# An antibody Fv against formylmethanofuran dehydrogenase subunit C

Our target is molybdenum-containing formylmethanofuran dehydrogenase 1 subunit C, from Candidatus Thorarchaeota.

Target sequence, possibly a single domain: MSRVGVEALLTSGRTLKQGRAMELGKLGPEYLKEVGICEMDKVTLEALGIDEGDTVRVETIHGSVVVMSKIDRRADPGVVFIPCGPYANAVTGSDTEATGMPNFKGVSAQLFAAKGENVPDVKELLKQMVEGT

Starting Fv, numbered sequentially along each chain: VH: QVQLQQPGAELVKPGASVKLSCKASGYTFTYYAMHWVKQRPGRGLEWIGRIFPFNDYTKYNEKFKSKATLTVDKPSSTAYMQLSSLTSEDSAVYYCARNLSPYLYGMAYWGQGTTLTVSS VL: QAVVTQESALTTSPGETVTLTCRSSTGAITDDDDANWVQEKPDHLFTGLIGGTSNRVPGVPARFSGSLIGDKAALTITGAQTEDEAIYFCALSDTKNWVFGGGTKLTVL

This is the structural model for those sequences.
């Protein structure tokens, strides 16, 4: 039996909050907190059966990552956003780090509730990316 | 490379309806919201609404809810705006504009606009 | 409904730095207002410049930058050129709507 998630279109971009957090230290706890999130509308949260702040697994053809859910009042149903950074890189297959050009492209994704899983730290994330090949 | 092609002009009579088109090319049509904007001389720009072709979800400026209907034809990569019960107040240039990202960061790529004239 | 206010006109010279501002009647502009800057040239040629406060649209010259300054959104042109003479609109998003400012006519002499 196959697992079927909530379908979404994933995008990424830089936020002002992550820029200020990066000034305090790249890969520091404030930076990782600002980029280890997935923003979505309330309808998508309800379809996942989660509340804001619960973890969500985002899967694409490029990979999979667990991040913290957050409400974005501007999002339409069916769209989600992960800030540029190492978490977004895991699922977009492109360089979304602070110095690269944002490409603004959408990537097809499946979303799953991930209650009981934690947002990985950078070491865990890099290990998963290397081993997933 | 992103291109939004609109007819240059439409002439219609009061009380009629019109369906304005916006043919998109150079990108994956269903992945980006399409906005519609009205411009009248001396009146600036008014946002009419947007449609997300991925799932046809729409948002409207409340002012235009009873005037405009936004649709898409996915096979032809074409967005449409129907304007109903036309009056002289509807004479304007109408633009389609694609969002920069799927739903964030606003109107980045604009069509050249269709000049609608409502006249007897 | 917010009223978005911009300078009606500004004049600069080639090579100078000029900053256009955008103010909301409802309070300080934040990243959540998704500030969008658009350039209009004759005849009805609209070009998006900046979205999400500071994200430059691909292909837009690096002399254009967006930021928040105090309570306002700002478009800065560093080293203005004669072809930058145009009308510049700011737009802000809320939960229901996008609202355009009245536009700033920039003259480059």
């Amino acid at each position: 039996m196959s697992r079927v998630g909530v379908e979404a279109l994933l995008t990424s971009g830089r936020t002002l909050k992550q820029g200020r957090a990066m000034e305090l230290g790249k890969l520091g706890p404030e930076y990782l907190k600002e980029v280890g999130i997935c923003e979505m509308d309330k309808v998508t949260l309800e379809a996942l059966g989660i509340d804001e702040g619960d973890t969500v697994r985002v899967e694409t053809i490029h990979g999979s990552v667990v991040v913290m859910s957050k409400i974005d009042r501007r999002a339409d149903p069916g769209v989600v956003f992960i800030p540029c950074g190492p978490y977004a890189n895991a699922v977009t297959g492109s360089d979304t780090e602070a110095t690269g050009m944002p490409n603004f492209k959408g990537v097809s994704a499946q979303l799953f509730a991930a209650k009981g899983e934690n947002v990985p730290d950078v070491k865990e994330l890099l290990k998963q990316m290397v081993e997933g090949t | 490379q992103v291109q939004l092609q609109q007819p240059g002009a439409e002439l219609v009579k009061p009380g009629a309806s019109v369906k304005l088109s916006c043919k998109a090319s150079g990108y994956t049509f269903t992945y980006y919201a399409m906005h519609w904007v009205k411009q009248r001389p001396g009146r600036g720009l008014e946002w009419i609404g947007r449609i997300f072709p991925f799932n046809d979800y729409t948002k409207y400026n409340e002012k235009f809810k009873s005037k405009a209907t936004l649709t898409v034809d996915k096979p032809s990569s074409t967005a449409y705006m129907q304007l109903s019960s036309l009056t002289s107040e509807d004479s304007a240039v109408y633009y389609c504009a694609r969002n920069l990202s799927p739903y964030l960061y606003g109107m980045a790529y604009w069509g050249q606009g269709t000049t609608l004239t409502v006249s007897s | 409904q917010a009223v978005v206010t911009q300078e009606s006109a500004l004049t600069t010279s080639p090579g100078e730095t000029v900053t256009l501002t955008c103010r909301s009647s409802t309070g300080a502009i934040t990243d959540d207002d998704d500030a969008n800057w658009v350039q209009e040239k004759p005849d009805h040629l609209f070009t998006g410049l900046i979205g999400g406060t500071s994200n430059r649209v691909p292909g837009v010259p690096a002399r254009f930058s967006g930021s928040l300054i105090g309570d306002k959104a700002a478009l800065t042109i560093t080293g203005a050129q004669t072809e930058d003479e145009a009308i510049y609109f700011c737009a802000l998003s809320d939960t229901k709507n996008w609202v355009f400012g009245g536009g700033t006519k920039l003259t480059v002499l």

Every structure here is a computer model, and every effect on binding is predicted from those models rather than measured.

## Light CDR3 and the heavy-chain aromatics

We begin in light CDR3, where T95S seems to leave predicted affinity intact. Light T95 rests against target R73, and serine, a methyl group smaller, makes no lasting contact. The salt bridge from heavy K59 to target D76 also disappears. Neither interaction looks essential, and the starting design remains our running best.

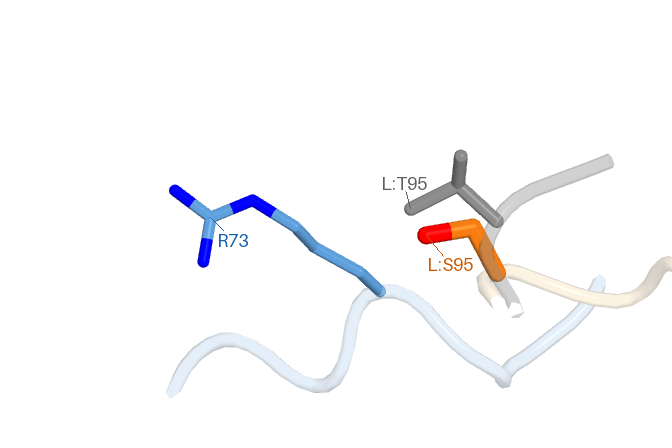
Light T95S beside target R73, with the old side chain in gray, the new one in orange and the target in blue. Throughout, dashed lines are the polar contacts of just the one model drawn; only those that persist from model to model count as bonds in the text.

If heavy Y31R and F54V are engineered into this binder, the target is predicted to find it a far looser partner. Heavy Y31, in CDR1, lies against target L9 and G106, and heavy F54, in CDR2, also leans on L9. The model cannot place this variant reliably, so we have no new contacts to read. Taking both rings away from an oily leucine is plausibly costly, but we cannot divide the blame. We keep neither substitution.

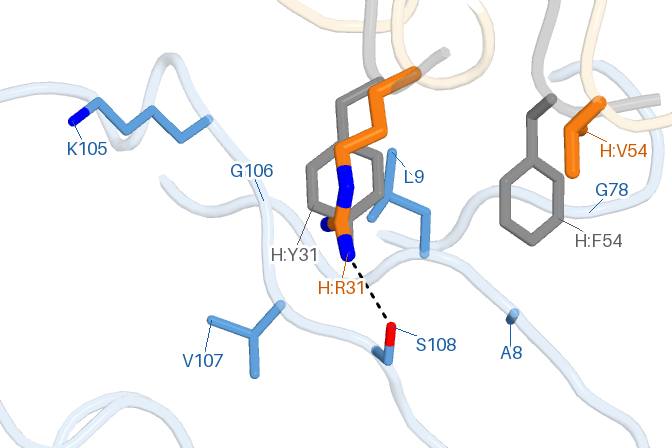
Heavy Y31R and F54V, shown with target A8, L9, G106 and their neighbors.

Once heavy Y57E and L100G are made, the binder is expected to grip the target more loosely than the running best does. In CDR2, heavy Y57 covers target D76 and P77; glutamate keeps only P77, and brings a negative charge toward the aspartate. In CDR3, glycine gives up the contact between heavy L100 and target F104. The pose shifts, heavy S101 also leaves F104, and the bridge from heavy K59 to target D76 goes. A new hydrogen bond from light K96 to the backbone of target A75 apparently cannot compensate, and we drop the pair.

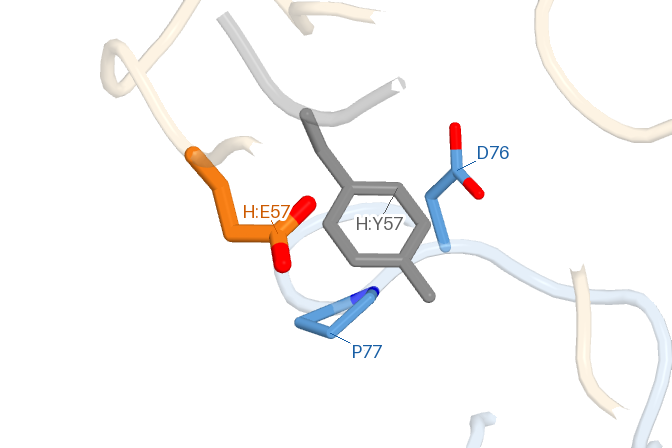
Heavy Y57E with target D76 and P77.

Heavy F54S together with light D34Y seems to diminish predicted affinity sharply. Serine offers target L9 little of the nonpolar surface that phenylalanine does. Light D34, in CDR1, only grazes target R74, but tyrosine there replaces a complementary charge with bulk. Again no dependable pose emerges, so either explanation is conjecture, and the running best stands.

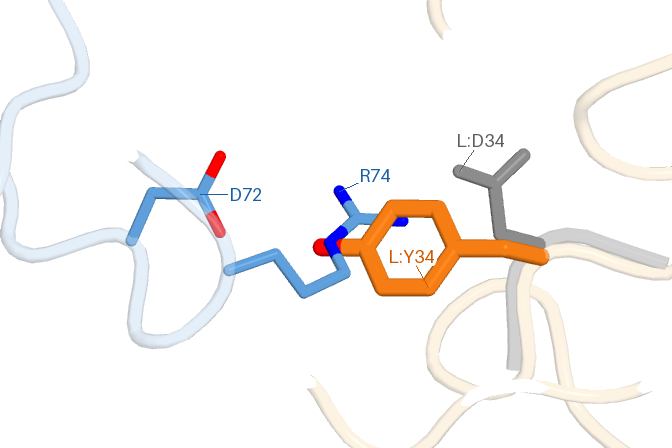
Light D34Y near target D72 and R74, with the variant laid onto the earlier design's pose.

If heavy F54Y is engineered in alone, the target should find the binder an essentially unchanged partner. Tyrosine sits against target L9 just as phenylalanine does. The ring is presumably what matters here, with the hydroxyl tolerated but adding nothing evident. We stay with phenylalanine.

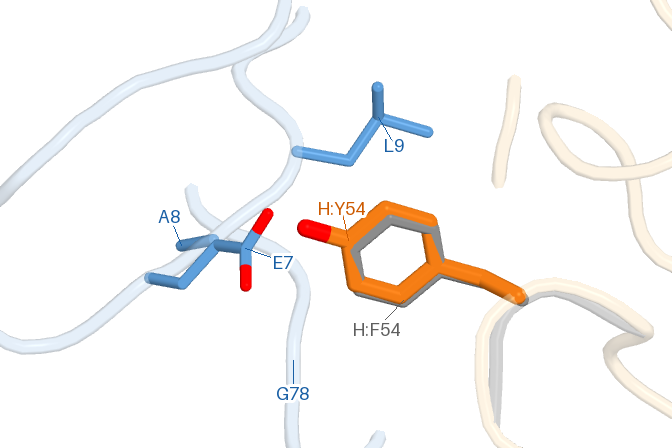
Heavy F54Y with target E7, A8, L9 and G78.

## Around target R74 and D76

Once light S93E is made, the binder is predicted to grip the target more tightly than the running best does. This CDR3 serine has no stable contact, whereas the longer glutamate reaches target R74. At this stage the model shows the side chains simply lying together, though an acid beside an arginine is a natural electrostatic match. That probably outweighs light T95 losing touch with target R73. We carry S93E forward in the new running best.

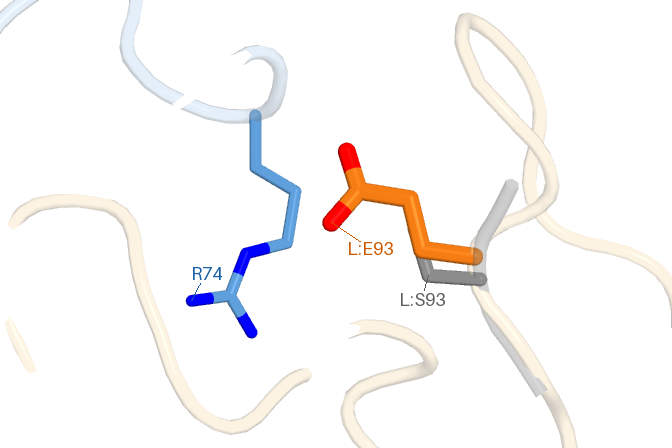
Light S93E beside target R74.

Heavy Y31K with heavy R50H seems to leave computed affinity intact. Lysine keeps the contact with target L9 and adds a hydrogen bond to the backbone of target G106, so position 31 can evidently manage without a ring. In CDR2, heavy R50 forms a salt bridge with target D76 and a hydrogen bond to the backbone of target R74. Histidine retains only D76, touching it and hydrogen-bonding to it. Meanwhile heavy Y103 gains a hydrogen bond to target E39 but slips off R74. Gains and losses may simply cancel, and we adopt neither substitution.

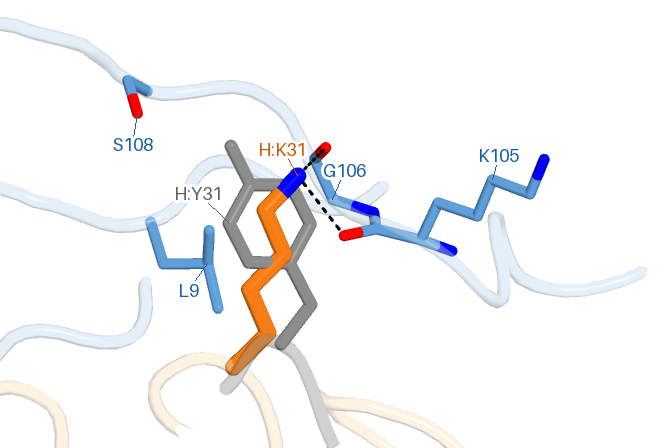
Heavy Y31K with target L9, K105, G106 and S108.

If heavy Y57N and P102A are engineered in, we expect the target to find this binder a looser partner. Asparagine hydrogen-bonds to target D76, but gives up the tyrosine's broad cover of D76 and P77. In CDR3, heavy P102 touches target L9 and T11, while alanine reaches only T11 and may leave the loop more flexible. Heavy S101 gains a hydrogen bond to T11, but light E93 loses target R74. The new polar contacts appear a poor exchange for the lost packing, and the pair is set aside.

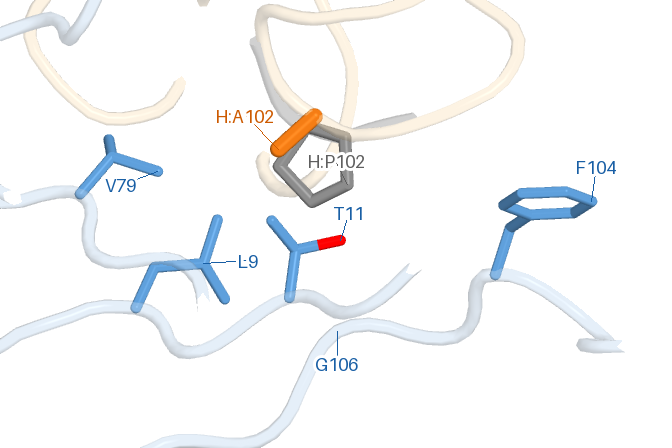
Heavy P102A with target L9, T11, V79, F104 and G106.

## The tip of heavy CDR3

Once heavy Y103R and Y105R are made, the modelled binder grips the target more tightly than the running best does. Heavy Y103 lies among target T11, R74, A75, V79 and F81, and hydrogen-bonds to D72. Arginine keeps the F81 contact and forms salt bridges with target E39 and D72. Think of a site with a nonpolar wall and acidic partners nearby: arginine's long chain and charged tip can serve both.

Heavy 105, meanwhile, trades target F104 for R74, bonding to its backbone at the price of bringing like charges close. The pose shifts, with heavy L104 moving from target R74 and F81 to F104. Both arginines enter the running best, though this variant alone cannot apportion the credit.

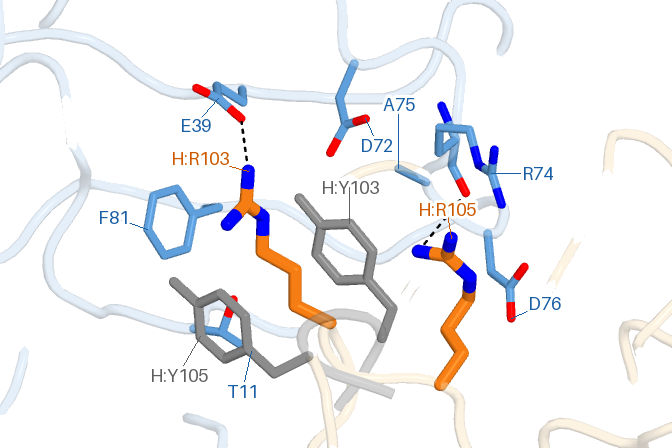
Heavy Y103R and Y105R among target T11, E39, D72, R74 and F81.

Now take heavy R105Y, a reversion that seems to leave predicted affinity intact. The restored tyrosine finds no lasting partner. The backbone hydrogen bond to target R74 goes, but so does the close approach of positive charges, and light D34 forms a salt bridge with R74. Since heavy R105 is dispensable, we can infer that Y103R supplies most of the previous gain. The running best keeps both arginines.

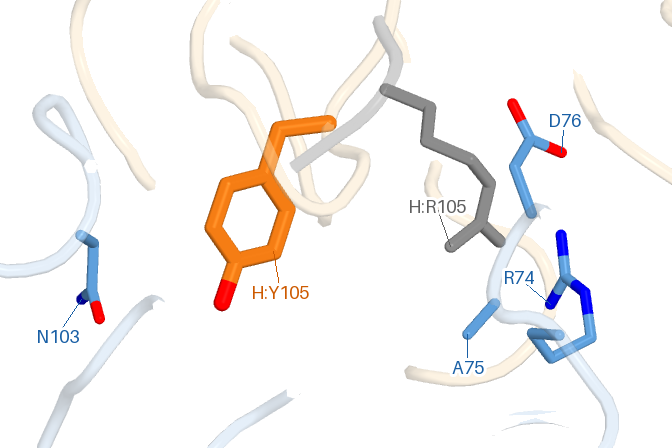
Heavy R105Y with target R74, A75, D76 and N103.

## The surface around target L9 and P77

If heavy F54Q and Y57N are engineered into this binder, the target is predicted to find it a much looser partner. In the running best, heavy F54 covers target A8 and L9, and heavy Y57 covers D76 and P77. Polar amides are probably poor replacements for those flat rings, though the model gives no trustworthy pose to inspect. We discard the pair. Notice that every variant lacking a ring at heavy 54 fares very badly, although each also carries a second substitution.

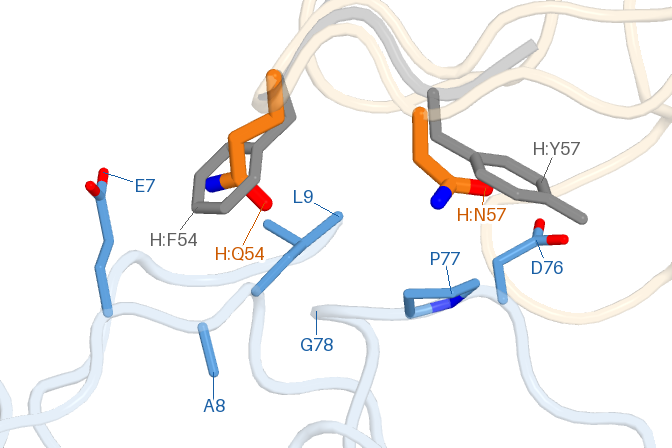
Heavy F54Q and Y57N, shown with target A8, L9, D76 and P77.

Once heavy Y31F and F52L are made, the binder should grip the target more tightly than the running best does. Phenylalanine at heavy 31 keeps target L9 and G106 and adds V107, so shedding the hydroxyl may let the ring settle against this nonpolar patch. In CDR2, heavy F52 rests on target L9 and V79, which leucine only brushes. Heavy P102 also exchanges target V79 for K105. The contacts do not explain how the smaller leucine would help, and neither substitution is tested alone. We carry both forward.

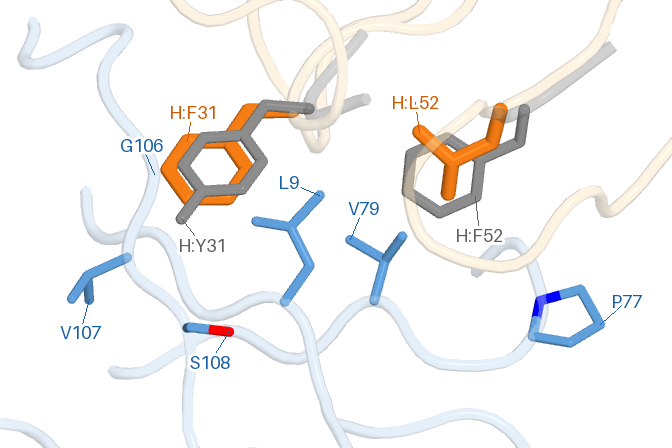
Heavy Y31F and F52L with target L9, V79, G106 and V107.

## Beside the target's P102–F104 loop

Heavy L104I with light N97V seems to leave computed affinity intact. Heavy L104, in CDR3, now only skims target F104, and isoleucine meets target N103 instead. Light 97, also in CDR3, makes no stable contact as either residue. Light D32 and D34 gain salt bridges to target R74, while heavy R105 and light E93 lose hydrogen bonds to it. This looks like an even exchange, and the running best is unchanged.

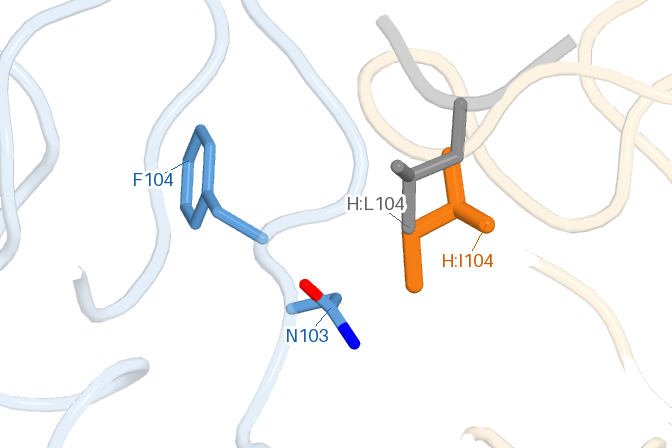
Heavy L104I, from the variant that includes light N97V, with target N103 and F104.

If heavy L104I is engineered in by itself, the target is expected to find the binder much the same partner. This time isoleucine touches target P102, and light D34 again bridges to target R74. Heavy Y32, heavy S101 and light P58 all lose their contacts with target F104. Either branched side chain appears acceptable, and we keep leucine.

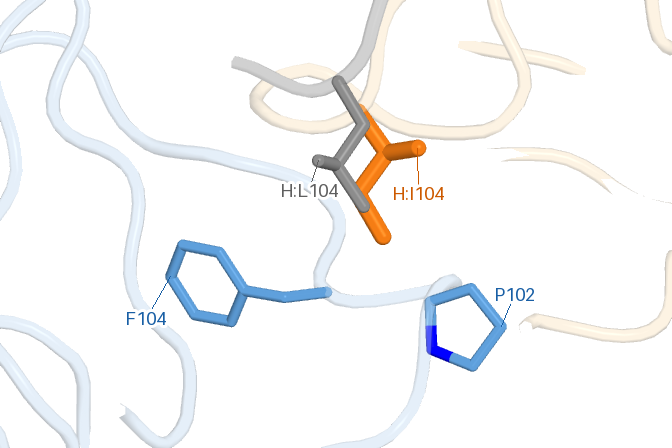
Heavy L104I alone, with target P102 and F104.

## What this target wants

The best design overall carries heavy Y31F, F52L, Y103R and Y105R, plus light S93E. It is predicted to bind far better than the starting design, and its interface is modelled with confidence.

Its sequence: VH: QVQLQQPGAELVKPGASVKLSCKASGYTFTFYAMHWVKQRPGRGLEWIGRILPFNDYTKYNEKFKSKATLTVDKPSSTAYMQLSSLTSEDSAVYYCARNLSPRLRGMAYWGQGTTLTVSS VL: QAVVTQESALTTSPGETVTLTCRSSTGAITDDDDANWVQEKPDHLFTGLIGGTSNRVPGVPARFSGSLIGDKAALTITGAQTEDEAIYFCALEDTKNWVFGGGTKLTVL

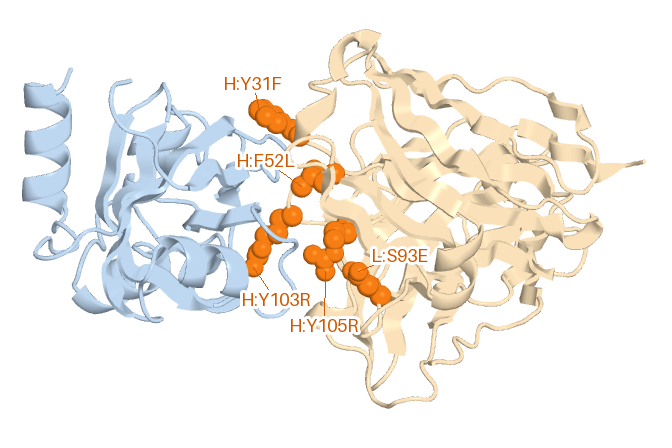
The final complex, with the target in pale blue, the binder in pale orange and the side chains that differ from the start as orange spheres.

The predictions favor matching the target's charges. Put arginine at heavy 103, where it bridges target E39 and D72 while lying against T11 and F81. Put glutamate at light 93, which in the final model forms a salt bridge with target R74. Heavy R50 pairs with target D76, although histidine is tolerated there alongside heavy Y31K.

They also favor nonpolar cover for the target strand around L9: phenylalanine or tyrosine at heavy 54, proline at heavy 102, and phenylalanine at heavy 31 paired with leucine at heavy 52. Keep heavy Y57 over target D76 and P77, and heavy L100 against target F104. Light 95 and heavy 104 and 105 appear more forgiving.

What the predictions discourage, on the evidence of paired substitutions, is shrinking heavy 100 or 102, putting an acid or amide at heavy 57 and, above all, giving up the aromatic ring at heavy 54.